User: The target is a GIY-YIG nuclease family protein from Nevskiaceae.

Target sequence: MPDSPAPAPWYVYMLECTGDLLYTGVTPDVAQRFEKHRSGRGAAFTRINPPLRVLAALACENRSAALKAEAALKKRRRPAKLAWVRENPWPT

Starting nanobody, numbered sequentially along the chain: QVQLQESGGGLVQAGGSLRLSCAASGHTFSTYYMGWFRQAPGKEREFVGAINRKGDRTSYADSVKDRFTISRDNAKNTVYLEMNNLKPEDTAVYYCAAFDVPNPSDDPEDSVAYWGQGTQVTVSS

Backbone model:
């Protein structure tokens, strides 16, 4: 039911990082963002705790929607974050 | 609670070096990632760098990479910022920060649990 090409979506995503850390972020391009994290050009804490893989991502209408989803996800404790991961698998 | 106090700021010529210290008091210093932020006049506070609990892994903002070094001495409850090859654009108030078990996201400031009071660094040309 898409009537016209939609703008490129923004994603809220979650990475598994070393140190048993779950990293949350937003991006228009999950694969590109993951590679930035892996190469040490992504974020301060992913340079300290390198990413192992993308666990999940959810397409959002726009950047504002993705930021809201990110904020909500950050507030969740680990079991609820992992439940979200199961609901929003990233294609691998 | 953790209280953080920076020292070692001052006036330095461009190209010079300065070492900041941040003494922590209160609970369990060794359980925190530690880091530094800075705020230049009229600008937003920006991340400078961070160091893990053990002190063996660090991360730096691109603007200071290869010039600044963060280290820590857990026995003295102290984190350090060694600044070399200083430039006028490094002029800022420098803040020590303790991160509560990093809440990893794109914005390191979101993970700060405790802030220091700040120390002025002024780099003259």
């Amino acid at each position: 039911m898409p009537d016209s090409p939609a703008p490129a979506p923004w994603y809220v995503y979650m990475l598994e990082c070393t140190g048993d850390l779950l990293y949350t972020g937003v991006t228009p391009d999950v694969a590109q963002r993951f590679e930035k994290h892996r190469s040490g050009r992504g974020a301060a804490f992913t340079r300290i705790n390198p990413p192992l893989r993308v666990l999940a991502a959810l397409a959002c209408e726009n950047r504002s929607a993705a930021l809201k989803a990110e904020a909500a996800l950050k507030k969740r404790r680990r079991p609820a974050k992992l439940a979200w991961v199961r609901e929003n698998p990233w294609p691998t | 609670q953790v209280q953080l106090q920076e020292s070692g700021g001052g006036l330095v010529q461009a190209g010079g070096s300065l070492r900041l210290s941040c003494a922590a008091s209160g609970h369990t210093f060794s359980t925190y990632y530690m880091g530094w932020f800075r705020q230049a006049p009229g600008k937003e506070r920006e991340f400078v760098g961070a160091i893990n609990r053990k002190g063996d892994r660090t991360s730096y903002a691109d603007s200071v990479k290869d010039r600044f070094t963060i280290s820590r001495d857990n026995a003295k409850n102290t984190v350090y910022l060694e600044m070399n090859n200083l430039k006028p654009e490094d002029t800022a108030v420098y803040y020590c920060a303790a991160f509560d078990v990093p809440n990893p996201s794109d914005d390191p400031e979101d993970s700060v649990a405790y802030w220091g009071q700040g120390t002025q660094v002024t780099v003259s040309s």

All structures and binding effects here are computed predictions, not measurements.

I'm deciding whether to order S59T. Does it bind better or worse than the starting design?

Advisor: Worse; predicted binding drops. The binder's S59, in CDR2, rests against target A44, R47 and I48. The threonine variant has no reliable pose, so contacts cannot explain the loss.

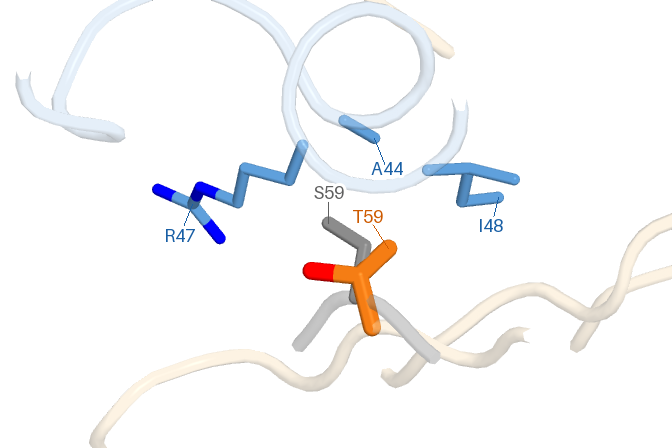
S59T beside target A44, R47 and I48, with the old side chain gray, the new one orange and target residues blue. Here and below, any dashes link polar atoms that lie close in one sampled model; the text follows the consensus of the predictions, so the two can differ.

User: For Y33K with P108D, which way does binding move?

Advisor: Downward, in the prediction. Y33 in CDR1 packs against target F45 and I48 and hydrogen-bonds to N49, while P108 in CDR3 touches A44. Charges may suit these largely nonpolar contacts poorly, but the variant cannot be placed confidently and neither mutation is isolated.

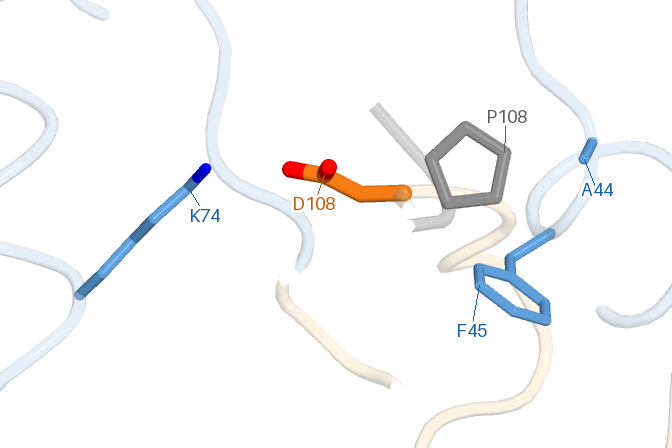
P108D, laid onto the earlier pose, near target A44, F45 and K74.

User: Is P104M likely to gain or lose affinity?

Advisor: It is predicted to gain, and becomes the current lead. In CDR3, methionine keeps proline's packing against target Y23 and F45 and adds a backbone-to-backbone hydrogen bond with T24. Unlike proline, it has a backbone NH to donate, which may explain the gain.

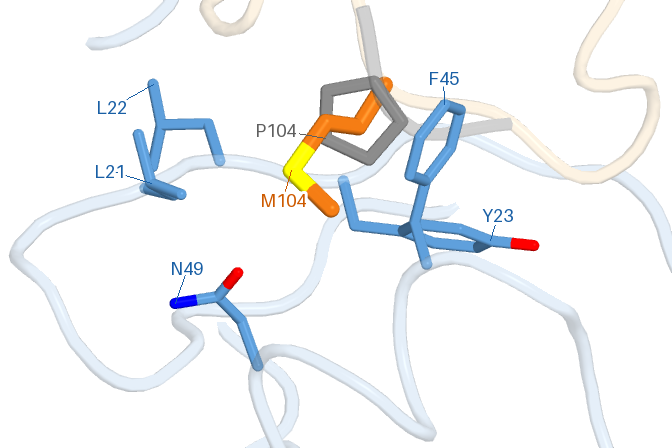
P104M among target L21, L22, Y23, F45 and N49.

User: Would P108I bind better or worse than the current lead?

Advisor: Worse, by prediction. P108 now lies against target F45, and so does isoleucine. The contacts don't explain the drop; proline's rigidity may help shape CDR3.

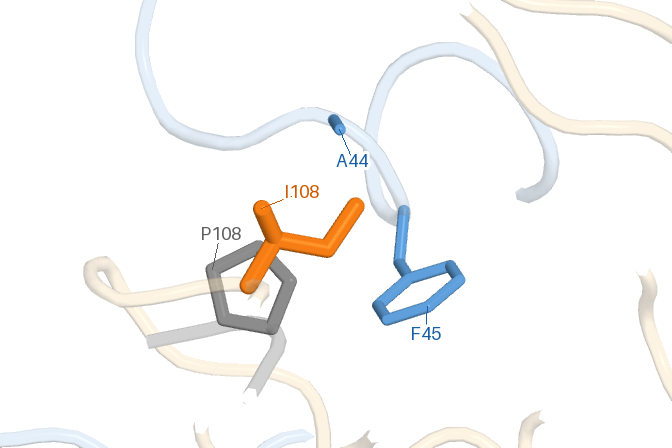
P108I near target A44 and F45.

User: What direction does binding take with P102G?

Advisor: Upward; modelled binding improves, and P102G joins the current lead. This CDR3 position keeps its backbone hydrogen bond to target K81, while binder S105 loses one to K74. No new contact accounts for the gain, though glycine may let the loop settle more comfortably.

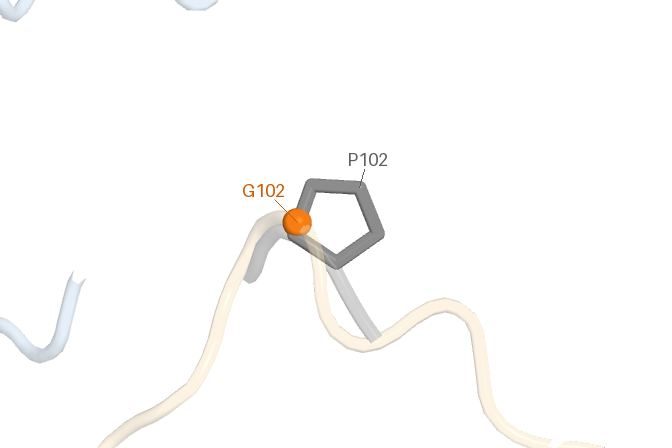
P102G, with no target residue close enough to be drawn.

User: Assess T58I with S59N: a gain or a loss?

Advisor: A large predicted loss. In CDR2, position 58 only grazes target I48 either way. S59 now hydrogen-bonds to the target's A44 backbone; asparagine gives that up to contact and bond with R47, still touching A44 and I48. Binder S105 regains its bond to K74, but these additions evidently don't compensate, and either mutation could be responsible.

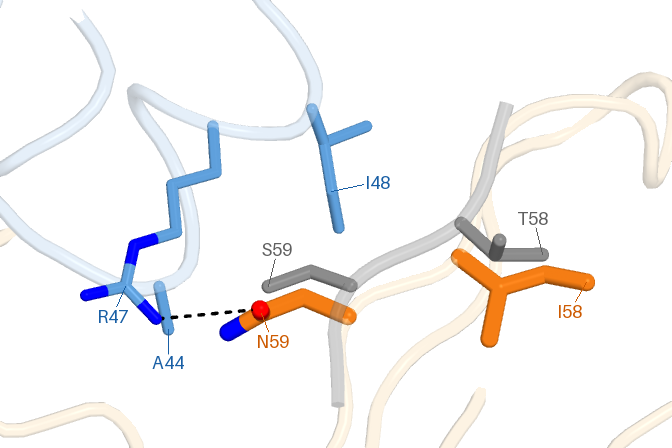
T58I and S59N near target A44, R47 and I48.

User: Is S59T better or worse when made on the current lead?

Advisor: Neither; predicted binding is about the same, so the lead stays. Threonine touches target A44, R47 and I48, but the bond to A44 goes, as does binder Y60's backbone bond to R47. Given the first round, its effect seems to depend on the rest of the binder.

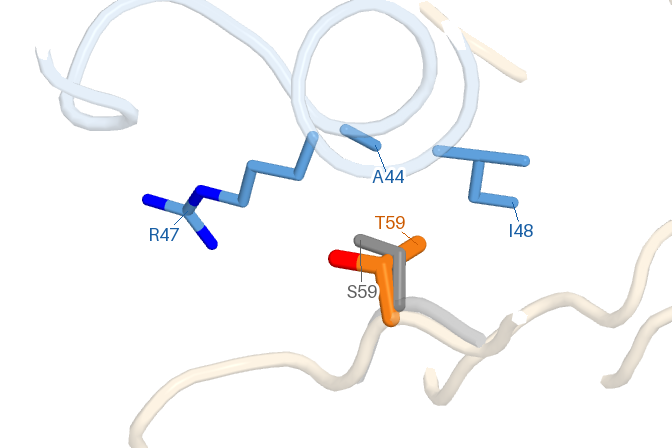
S59T beside target A44, R47 and I48.

User: Which way does A50P with D106G move binding?

Advisor: Sharply downward, as computed. In CDR2, A50 hardly reaches target I48, whereas proline contacts A44, F45 and I48. In CDR3, glycine loses D106's salt bridge to target R33 and side-chain hydrogen bond to Y23, keeping only the backbone bond. Binder S59 also loses packing, and R57 its bond to target R47. The missing aspartate is a plausible cause, but proline could also distort its strand.

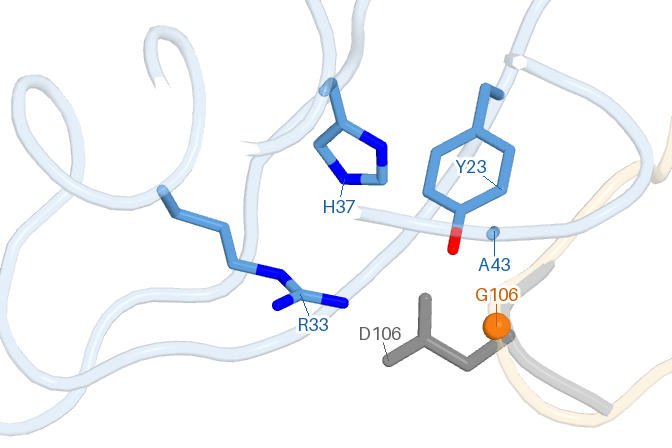
D106G near target Y23, R33, H37 and A43.

User: Is N103G likely to gain or lose affinity?

Advisor: It is expected to lose a great deal. N103 in CDR3 packs against target K74, which glycine scarcely reaches. Binder S105 picks up contact with K74, but M104 loses its packing on Y23, suggesting that asparagine helps position its neighbor.

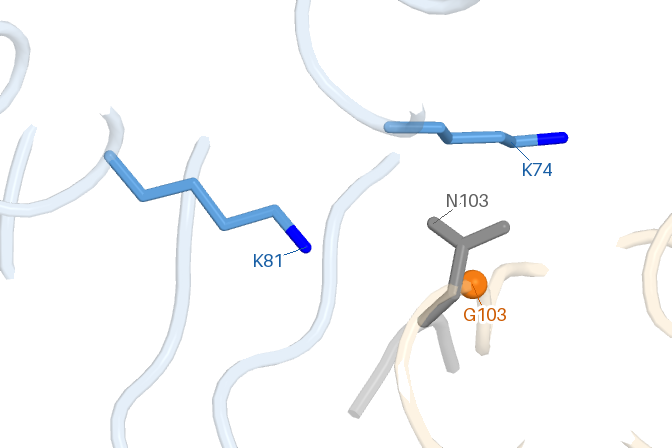
N103G near target K74 and K81.

User: And N103Q with D110E, better or worse?

Advisor: Worse; modelled binding falls. Both CDR3 side chains lengthen by a carbon. Glutamine only brushes target K74 and K81, while glutamate keeps D110's salt bridge to K74. Looser packing at 103 would fit the previous round, but the effects aren't separated.

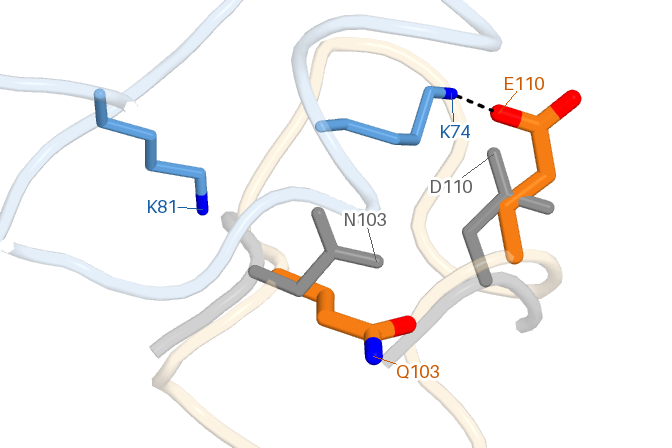
N103Q and D110E near target K74 and K81.

User: Indicate the direction for R57K.

Advisor: No predicted change, and the current lead stays. Lysine at this CDR2 position still lies against target I48 but loses arginine's hydrogen bonds to the R47 and I48 backbone. Those bonds may matter little, or a new one from binder N103 to target K81 may offset them.

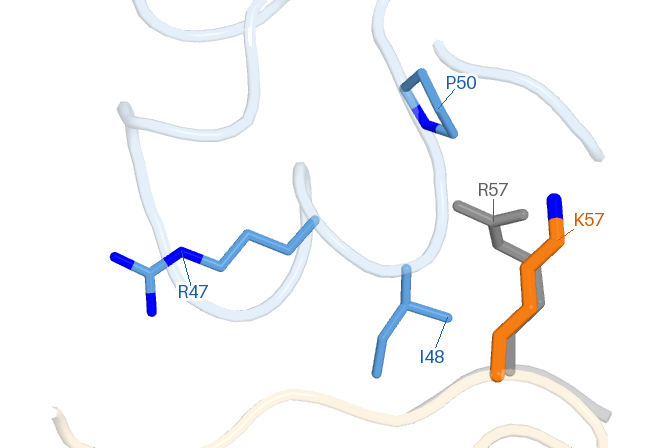
R57K beside target R47, I48 and P50.

User: Does S59Q gain or lose affinity?

Advisor: It is predicted to lose heavily. Serine fits against target A44 and I48 and bonds to the A44 backbone. Glutamine may be too long for that space, though without a trustworthy pose this is only an inference.

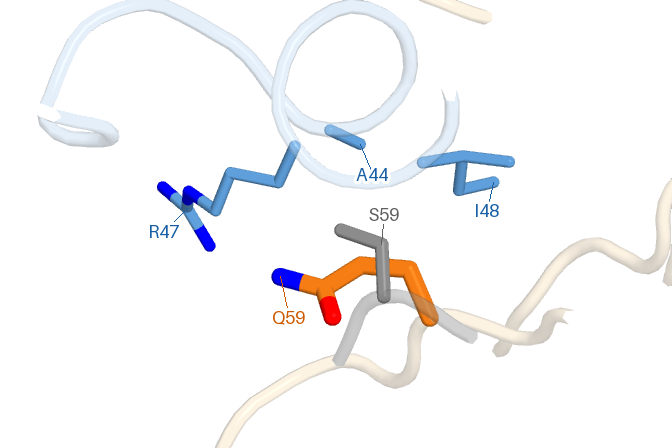
S59Q near target A44, R47 and I48.

User: Would you expect A50L with S59T to bind better or worse?

Advisor: Better; predicted binding improves, and both mutations enter the current lead. Where alanine barely meets target I48, leucine packs against A44, F45 and I48. Threonine keeps contact with A44 and I48 without serine's hydrogen bond, and binder Y60 and P108 lose contacts with target R47 and F45, respectively. Since S59T alone is neutral on the same lead, leucine filling this nonpolar patch probably supplies the gain.

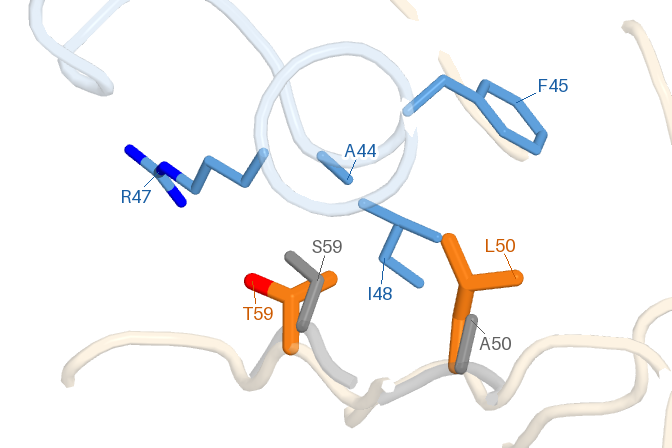
A50L and S59T against target A44, F45, R47 and I48.

User: Which direction does M104D take?

Advisor: Steeply downward, in the model. M104 by now nestles among target C17, L21, L22, Y23 and F45. With aspartate the pose shifts: it forms a salt bridge with target R33 and hydrogen bonds with Y13, Y23 and V26, but sits near the like charge of E70. Binder F47 and T59 lose target A44, and L50 loses F45. The new polar contacts apparently cannot replace the hydrophobic packing.

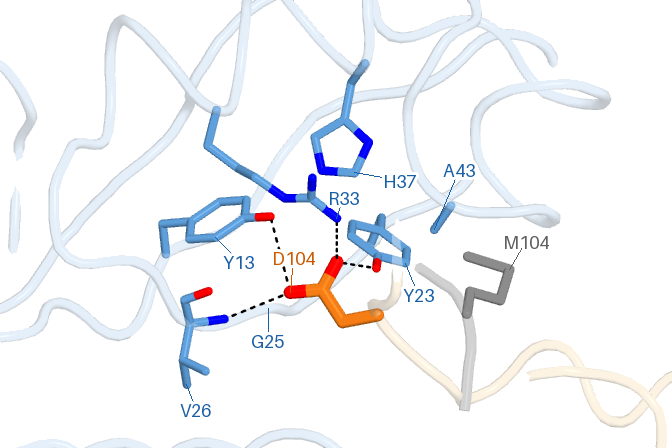
M104D, with the old binder laid onto the new pose, near target Y13, Y23, G25, V26, R33, H37 and A43.

User: Assess D110E with S111I.

Advisor: A large loss of affinity is predicted. Glutamate keeps the salt bridge to target K74, and isoleucine touches F45 as S111 in CDR3 does. Binder T59 even gains a bond to target R47, so the contacts leave the loss unexplained. The larger side chains may strain the loop, but neither can be singled out.

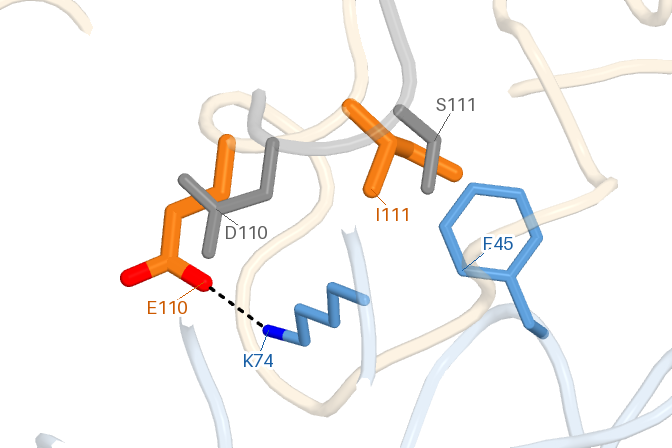
D110E and S111I near target F45 and K74.

User: Is S111L better or worse than the current lead?

Advisor: Worse, by prediction. Leucine also touches target F45, but the loop's contacts rearrange: binder G102 loses its bond to K81, while N103 and M104 gain bonds to T24 and L22, respectively. As with isoleucine, extra bulk here may disturb CDR3.

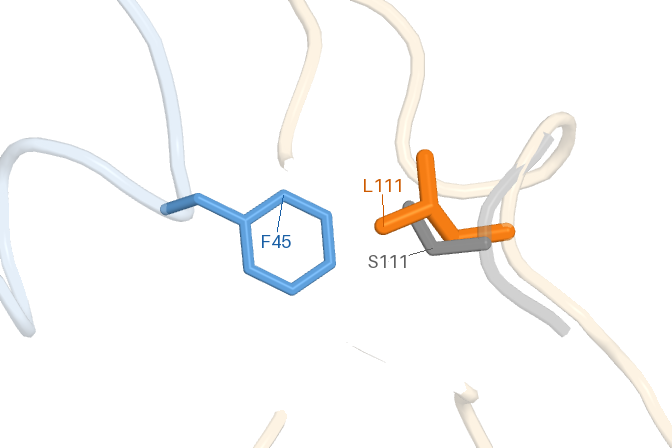
S111L beside target F45.

User: Which design comes out best, and what does this target want?

Advisor: The best carries A50L, S59T, P102G and M104 in place of proline. It is predicted to bind far better than the start, with moderate confidence in the interface.

Final sequence: QVQLQESGGGLVQAGGSLRLSCAASGHTFSTYYMGWFRQAPGKEREFVGLINRKGDRTTYADSVKDRFTISRDNAKNTVYLEMNNLKPEDTAVYYCAAFDVGNMSDDPEDSVAYWGQGTQVTVSS

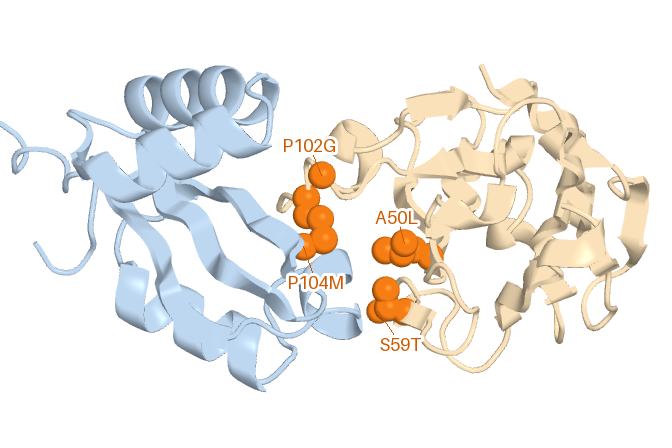
The final complex, with the target pale blue, the binder pale orange and side chains that differ from the start as orange spheres.

The predictions favor nonpolar packing around the target's A44, F45 and I48, supplied by binder L50 along with Y33, F47 and F99. At binder position 104 they favor a flexible hydrophobic side chain that reaches target L21, L22, Y23 and F45, with a backbone free to bond to T24.

Polar contacts flank that core: binder D106 pairs with target R33 and Y23, and D110 with K74, although neither aspartate is changed alone. The models also favor glycine at binder position 102, asparagine at 103, proline at 108 and small side chains at 59 and 111, while 57 accepts arginine or lysine. They disfavor a negative charge at 104, glycine at 103 and added bulk at 111 or beyond threonine at 59, and the variant with charges at both 33 and 108 also fares worse.